User: The target is a bacterial peptidase S24/S26A/S26B/S26C domain-containing protein: MPTSVFMAQPQPGLKVSPFAYPLDEFYAQAGRTLPSIQPIAGDQMPEPYRSLLVHSNDMTPTLEKFHRQKVYLNVLGRHQRDDFYFREVILLLDETEEPAEFGAIKINLALFPAGARRAILEERLPLGHILDQHQIIHSSRPKAFFHVEADSFIMTALQLPDSRELYGRRNSLMDPVQRALAEIVEILPPTPHPARSQR

The starting design is a 75-residue minibinder: MKLAFALEKHEDLWHALAFLVDEEGNAEPLFLFFVDLKTGEIEFDPAGGESIEDLIEKYREEIEEVLEEIERLNQ

This is the structural model for those sequences.
Amino acid sequence: MPTSVFMAQPQPGLKVSPFAYPLDEFYAQAGRTLPSIQPIAGDQMPEPYRSLLVHSNDMTPTLEKFHRQKVYLNVLGRHQRDDFYFREVILLLDETEEPAEFGAIKINLALFPAGARRAILEERLPLGHILDQHQIIHSSRPKAFFHVEADSFIMTALQLPDSRELYGRRNSLMDPVQRALAEIVEILPPTPHPARSQR
Amino acid sequence: MKLAFALEKHEDLWHALAFLVDEEGNAEPLFLFFVDLKTGEIEFDPAGGESIEDLIEKYREEIEEVLEEIERLNQ
């Protein structure tokens, strides 16, 4: 007999999802219904999303290289539980002001030096910039790739005219002794393929 | 309050989010863990102030039940 302890996968009536963690907490706190998040194998992800998401590098420099622009942080929601700092964010391109990413992150502040901790809490720079500036040794460990149909909140955050299929990843940032510095959900807007533009 | 787990699989990696549910259905996350089917490794990450060692000891039987369920689901 199953107890209230088990669920095989996320259910619409219970608004938590490991693939969406910690974004699911922000949805729950706001009374929003979490959209259905469907896993996709990395080798089945379409381009350019496979190149942008299916790798073990940090997303900030990946997006900056792809768009040839810097990104800046826009915090949509935040909360803190002990040493864990949570934020729901958009990364915006600094020249065009177009969204490059929507997501959420849990940061374990206890694993950061005091200066980096203060910089994170200032909410001015993307975490990737702070990691670089403070020389924080880390590695990215993607845990899942997925697609999701944009709901009204995501459409607003990513400035989309209508609902569409979006792609994202679940990523852990690990320190040298394999503790998680951060748990991250990253969802990309519709992104034109950069290759041949002769068409 | 009851302990619950949300389970999802991506390729060879199981994700489990452990959370407490109150009588009104509000959920409070406790920890996340991953089970790598290729290596057998289990990775834990706390969601709050309790240490992961304390959480594992406190919920050992429930975690073992989830691991058994993961084995059954991979049949």

Where do they meet?

Expert: The binder's strands lie against target residues V5 to Y21 and reach a sheet carrying F84, K106, R141, K143 and F145. The structures are models, and every outcome comes from comparing predicted interfaces, without measurement.

User: What does F34W+P46N do to the binder?

Expert: It is strongly disfavored by the calculation. Binder F34 rests against target K143, while P46 touches target F84 and hydrogen-bonds through its backbone to K106. The mutant has no reliable placement; extra bulk or lost proline rigidity could be responsible.

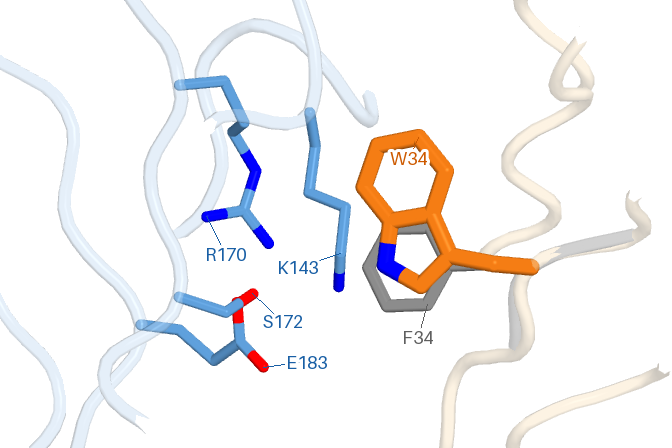
F34W overlaid on the earlier pose near target K143 and R170, with the old side chain gray, the new orange and target residues blue. These views use one predicted model apiece and draw its polar contacts as dashes; some don't hold up in repeat predictions, and the text doesn't count them.

User: And H15E?

Expert: This is a much poorer predicted binder. In strand 2, H15 contacts target P18 and F19 and hydrogen-bonds to the K143 backbone. Glutamate leaves the pose uncertain, perhaps because a charge sits badly against those nonpolar rings.

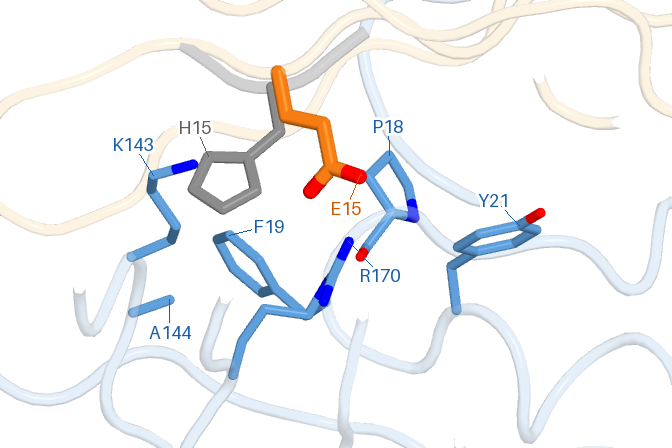
H15E overlaid on the earlier pose near target P18, F19 and K143.

User: What about G25M, in strand 3?

Expert: It is predicted to improve binding and becomes the current lead. Glycine grazes target L14, and methionine makes no consistent target contact in this model, so contacts don't explain the gain.

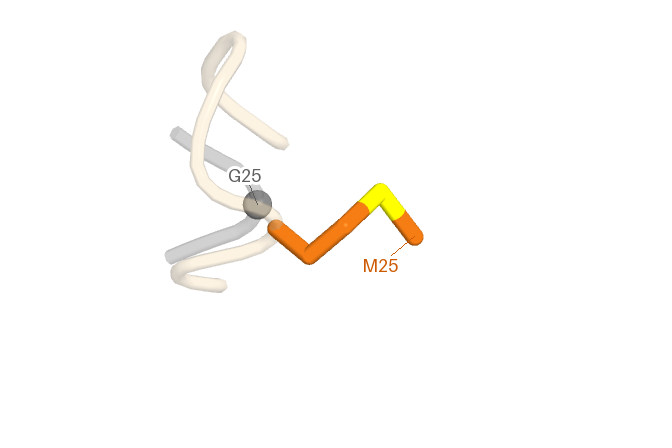
G25M, with no target residue close enough to draw.

User: How does E8R+E11H compare?

Expert: The pair is computed to be highly unfavorable. Binder E8 lies against target P10, P18 and F19, while loop residue E11 touches A41 and hydrogen-bonds to the G42 backbone. No dependable pose emerges, and the two effects can't be separated.

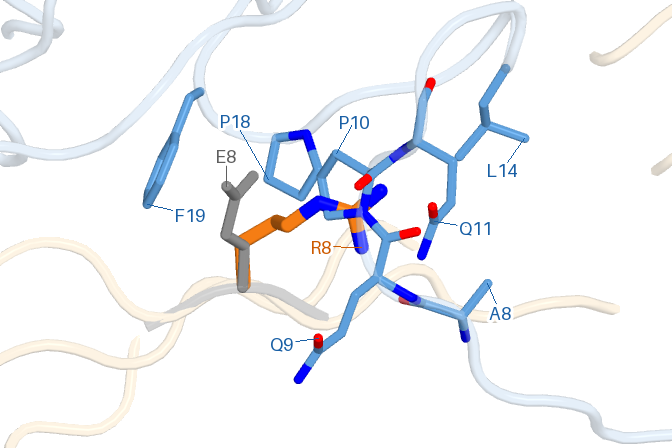
E8R overlaid on the earlier pose near target P10, P18 and F19.

User: And A4R+L32K?

Expert: These swaps are predicted to impair binding severely. Binder A4 meets target F6, and L32 meets target Y21. Both nonpolar contacts with aromatic rings receive long, charged side chains, which may explain why the mutant finds no clear pose.

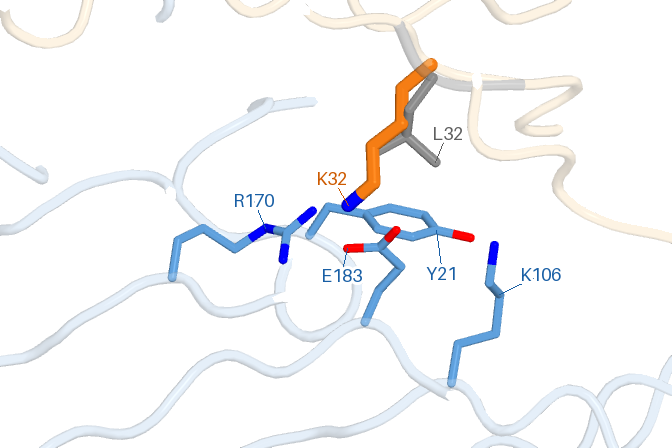
L32K overlaid on the earlier pose near target Y21 and K106.

User: What happens with L7V+A47L?

Expert: The calculation heavily disfavors it. Binder L7 touches target M7 and pairs backbone to backbone with A8, while A47's backbone bonds to target R81. Valine shortens one side chain and leucine enlarges the other, leaving the placement unresolved.

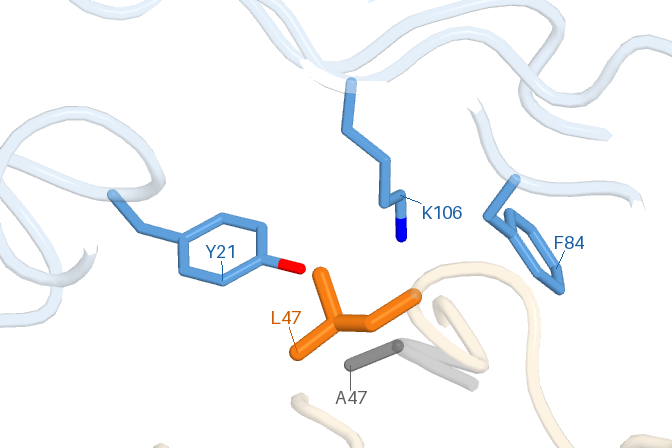
A47L overlaid on the earlier pose near target Y21, F84 and K106.

User: And N26F+L32A?

Expert: This mutant is a far poorer predicted binder, without a trustworthy pose. Binder N26 has no regular target contact at this stage. Alanine probably cannot reach target Y21 as L32 does, though the added phenylalanine may also matter.

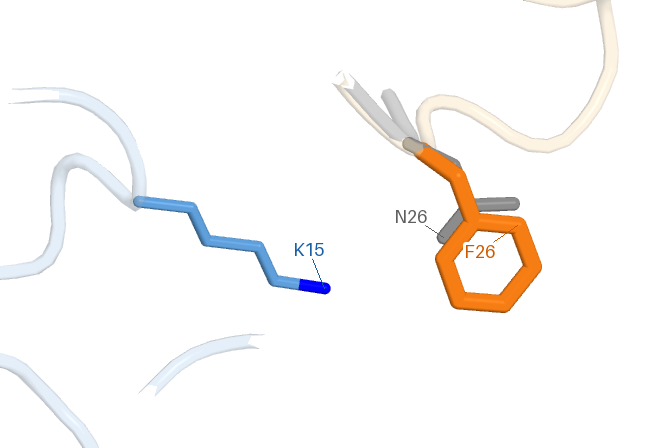
N26F overlaid on the earlier pose near target K15.

User: What about L7Y+P46I?

Expert: It is computed to be very unfavorable, and no convincing complex forms. Tyrosine may crowd target M7 and A8, where leucine fits, or isoleucine may disturb the backbone that proline presents to target K106.

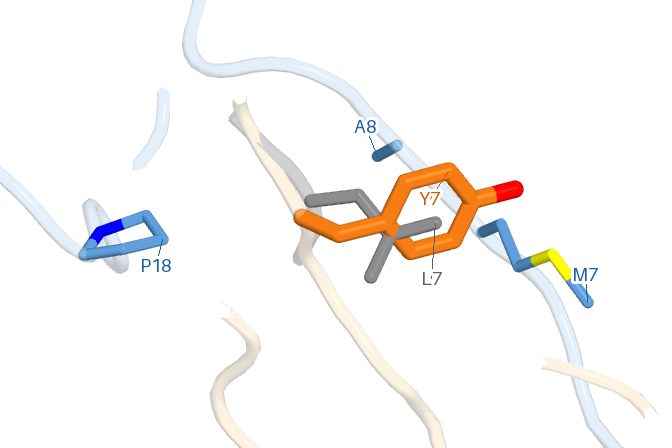
L7Y overlaid on the earlier pose near target M7, A8 and P18.

User: How does H15W fare?

Expert: Tryptophan is predicted to impair binding greatly. Histidine's contacts with target P18, F19 and K143 give way to an uncertain pose. Taken with glutamate, this suggests a site that tolerates neither bulk nor negative charge.

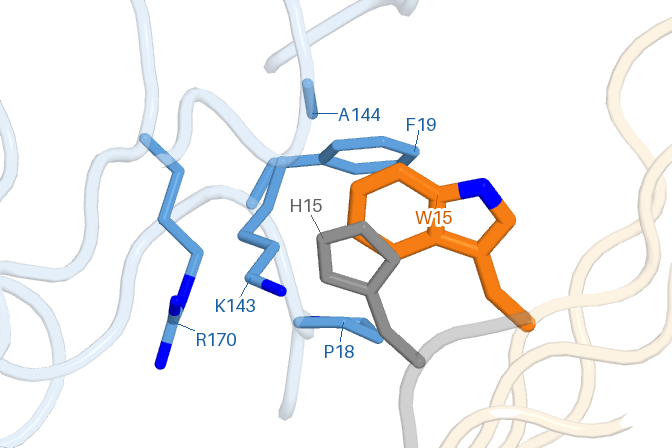
H15W near target P18, F19 and K143.

User: And A6E, in strand 1?

Expert: The swap is sharply disfavored by the calculation. Alanine sits against target P18, whereas glutamate finds no lasting partner. The binder shifts, losing its F5 backbone bond to target A8, its H10 contact with P39 and its L17 contact with V16. The spot probably needs something small and nonpolar.

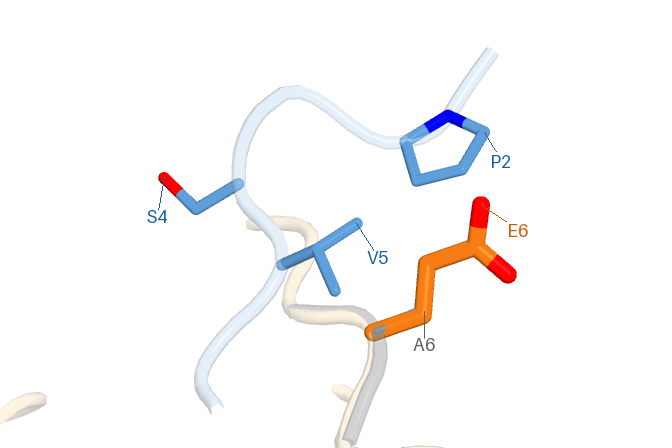
A6E near target P2, S4 and V5, with the old binder overlaid on the new pose.

User: What does H10F+H15N do?

Expert: It is a better predicted binder and takes over as the current lead. F10 keeps histidine's contacts with target F19, P39, A144 and F145 but gives up backbone bonds to I40 and F145. N15 still touches target P18 and F19, without the K143 bond. Binder E11 also loses target A41 and G42, and P29 loses Y21. Phenylalanine's fit in a nonpolar pocket may outweigh these losses, but neither swap is tested alone.

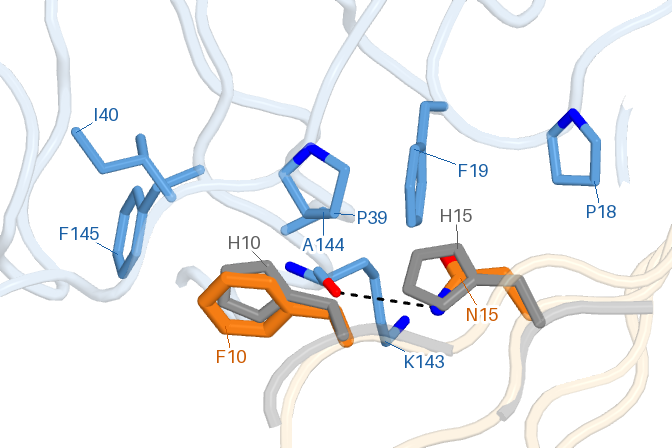
H10F+H15N near target P18, F19, P39, K143 and F145.

User: And E8R+A16V?

Expert: The calculation favors this pair, making it the current lead. R8 keeps the contacts with target P10, P18 and F19, and trades hydrogen bonds to S17 and the F19 backbone for one to the I37 backbone. V16, like alanine, only brushes target P18. Arginine's reach may help, though valine could contribute. The earlier E8R result may therefore reflect E11H or the different surrounding sequence.

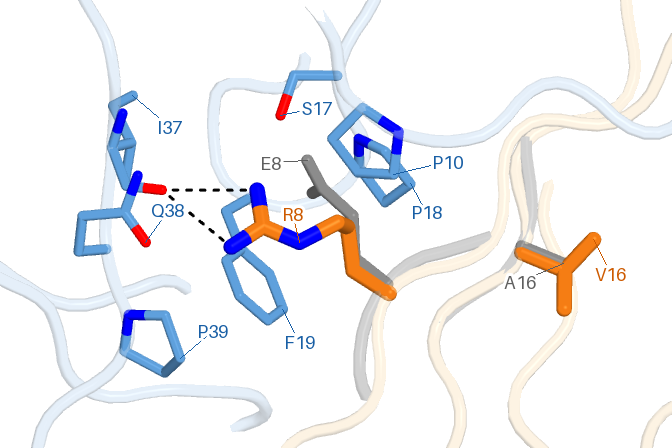
E8R+A16V near target P10, P18, F19 and I37.

User: What about N26P+E41D?

Expert: Together they are predicted to impair binding badly. Binder N26 now hydrogen-bonds to target K15, while E41 has no steady partner on the target. The pose becomes unreliable, possibly because proline removes that bond and strains the strand.

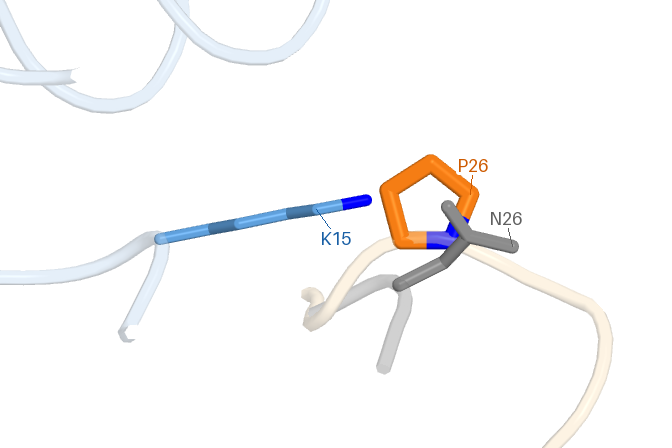
N26P overlaid on the earlier pose near target K15.

User: And F34I?

Expert: This is a much poorer predicted binder. Isoleucine still touches target K143, but the binder moves, separating its L32 from target Y21 and its D45 from A180. The flat phenyl ring may help set the binding angle.

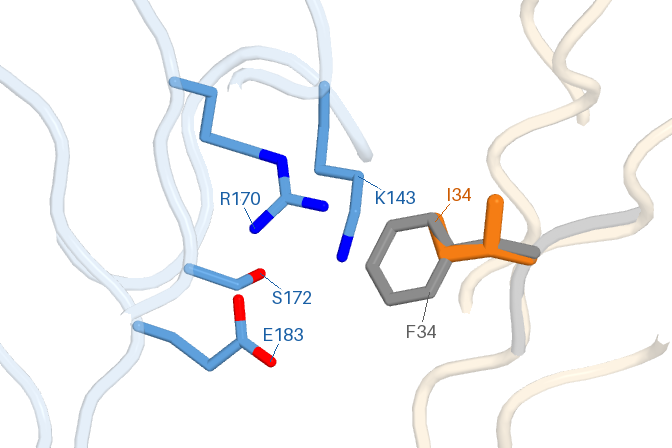
F34I near target K143, R170, S172 and E183.

User: How does N26Y do?

Expert: It is computed to be strongly unfavorable. Tyrosine drops the bond to target K15 and gains no stable contact of its own. Binder F5 and V66 newly touch target F6, apparently without compensating. A small polar side chain seems to suit this position.

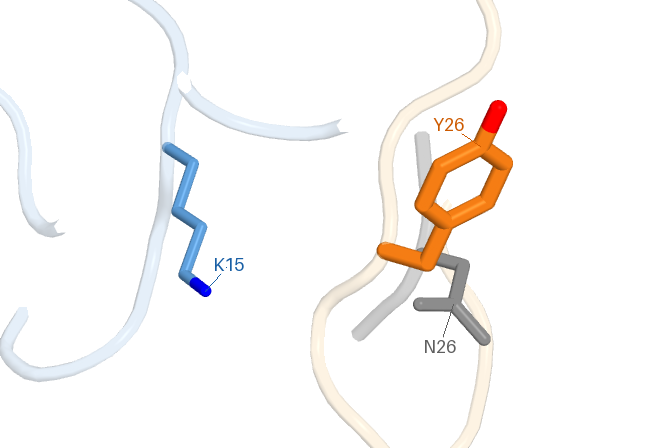
N26Y near target K15.

User: And D45P+P46A?

Expert: The calculation disfavors it by a wide margin, giving no credible pose. Binder D45 forms a salt bridge with target K106 and touches A180 and E183. Shifting the proline back one position removes that charge and probably reshapes the backbone beside target F84.

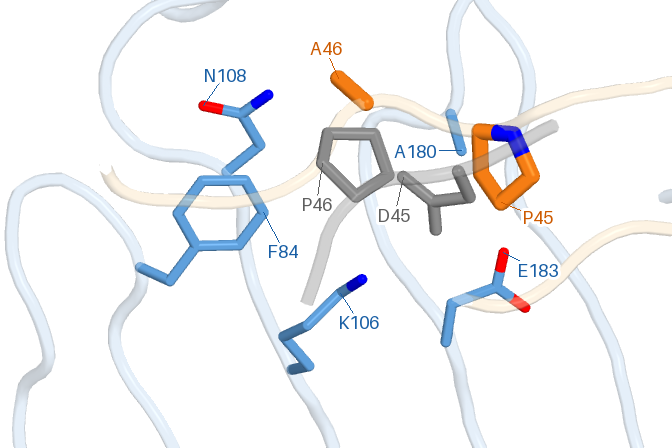
D45P+P46A overlaid on the earlier pose near target F84, K106 and E183.

User: Which design is best overall?

Expert: The one carrying E8R+H10F+H15N+A16V+G25M, a far better predicted binder than the start, with a confidently modelled interface: MKLAFALRKFEDLWNVLAFLVDEEMNAEPLFLFFVDLKTGEIEFDPAGGESIEDLIEKYREEIEEVLEEIERLNQ

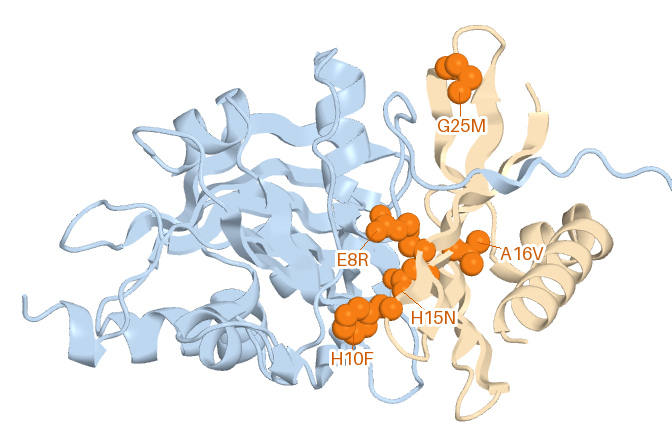
The final complex, with the target pale blue, the binder pale orange and side chains that differ from the start as orange spheres.

User: What does this target want from a binder?

Expert: The predictions favor a strand pairing with target F6 and A8, with small nonpolar binder A6 against target P18. The preferred design puts aromatic F10 among target F19, P39 and F145, and long R8 within reach of the I37 backbone. Compact, neutral N15 bonds to the target K143 backbone in that model, and M25 reaches target L14.

They also favor keeping binder L32 on target Y21, F34 on K143 and N26 bonded to K15. Acidic binder E43 and D45 complement target R141, K143 and K106, with P46 beside F84. The models argue against glutamate at binder positions 6 or 15, tryptophan at 15, isoleucine at 34 and tyrosine at 26. Replacing L7, L32 or P46 also looks risky, though that evidence comes only from paired swaps.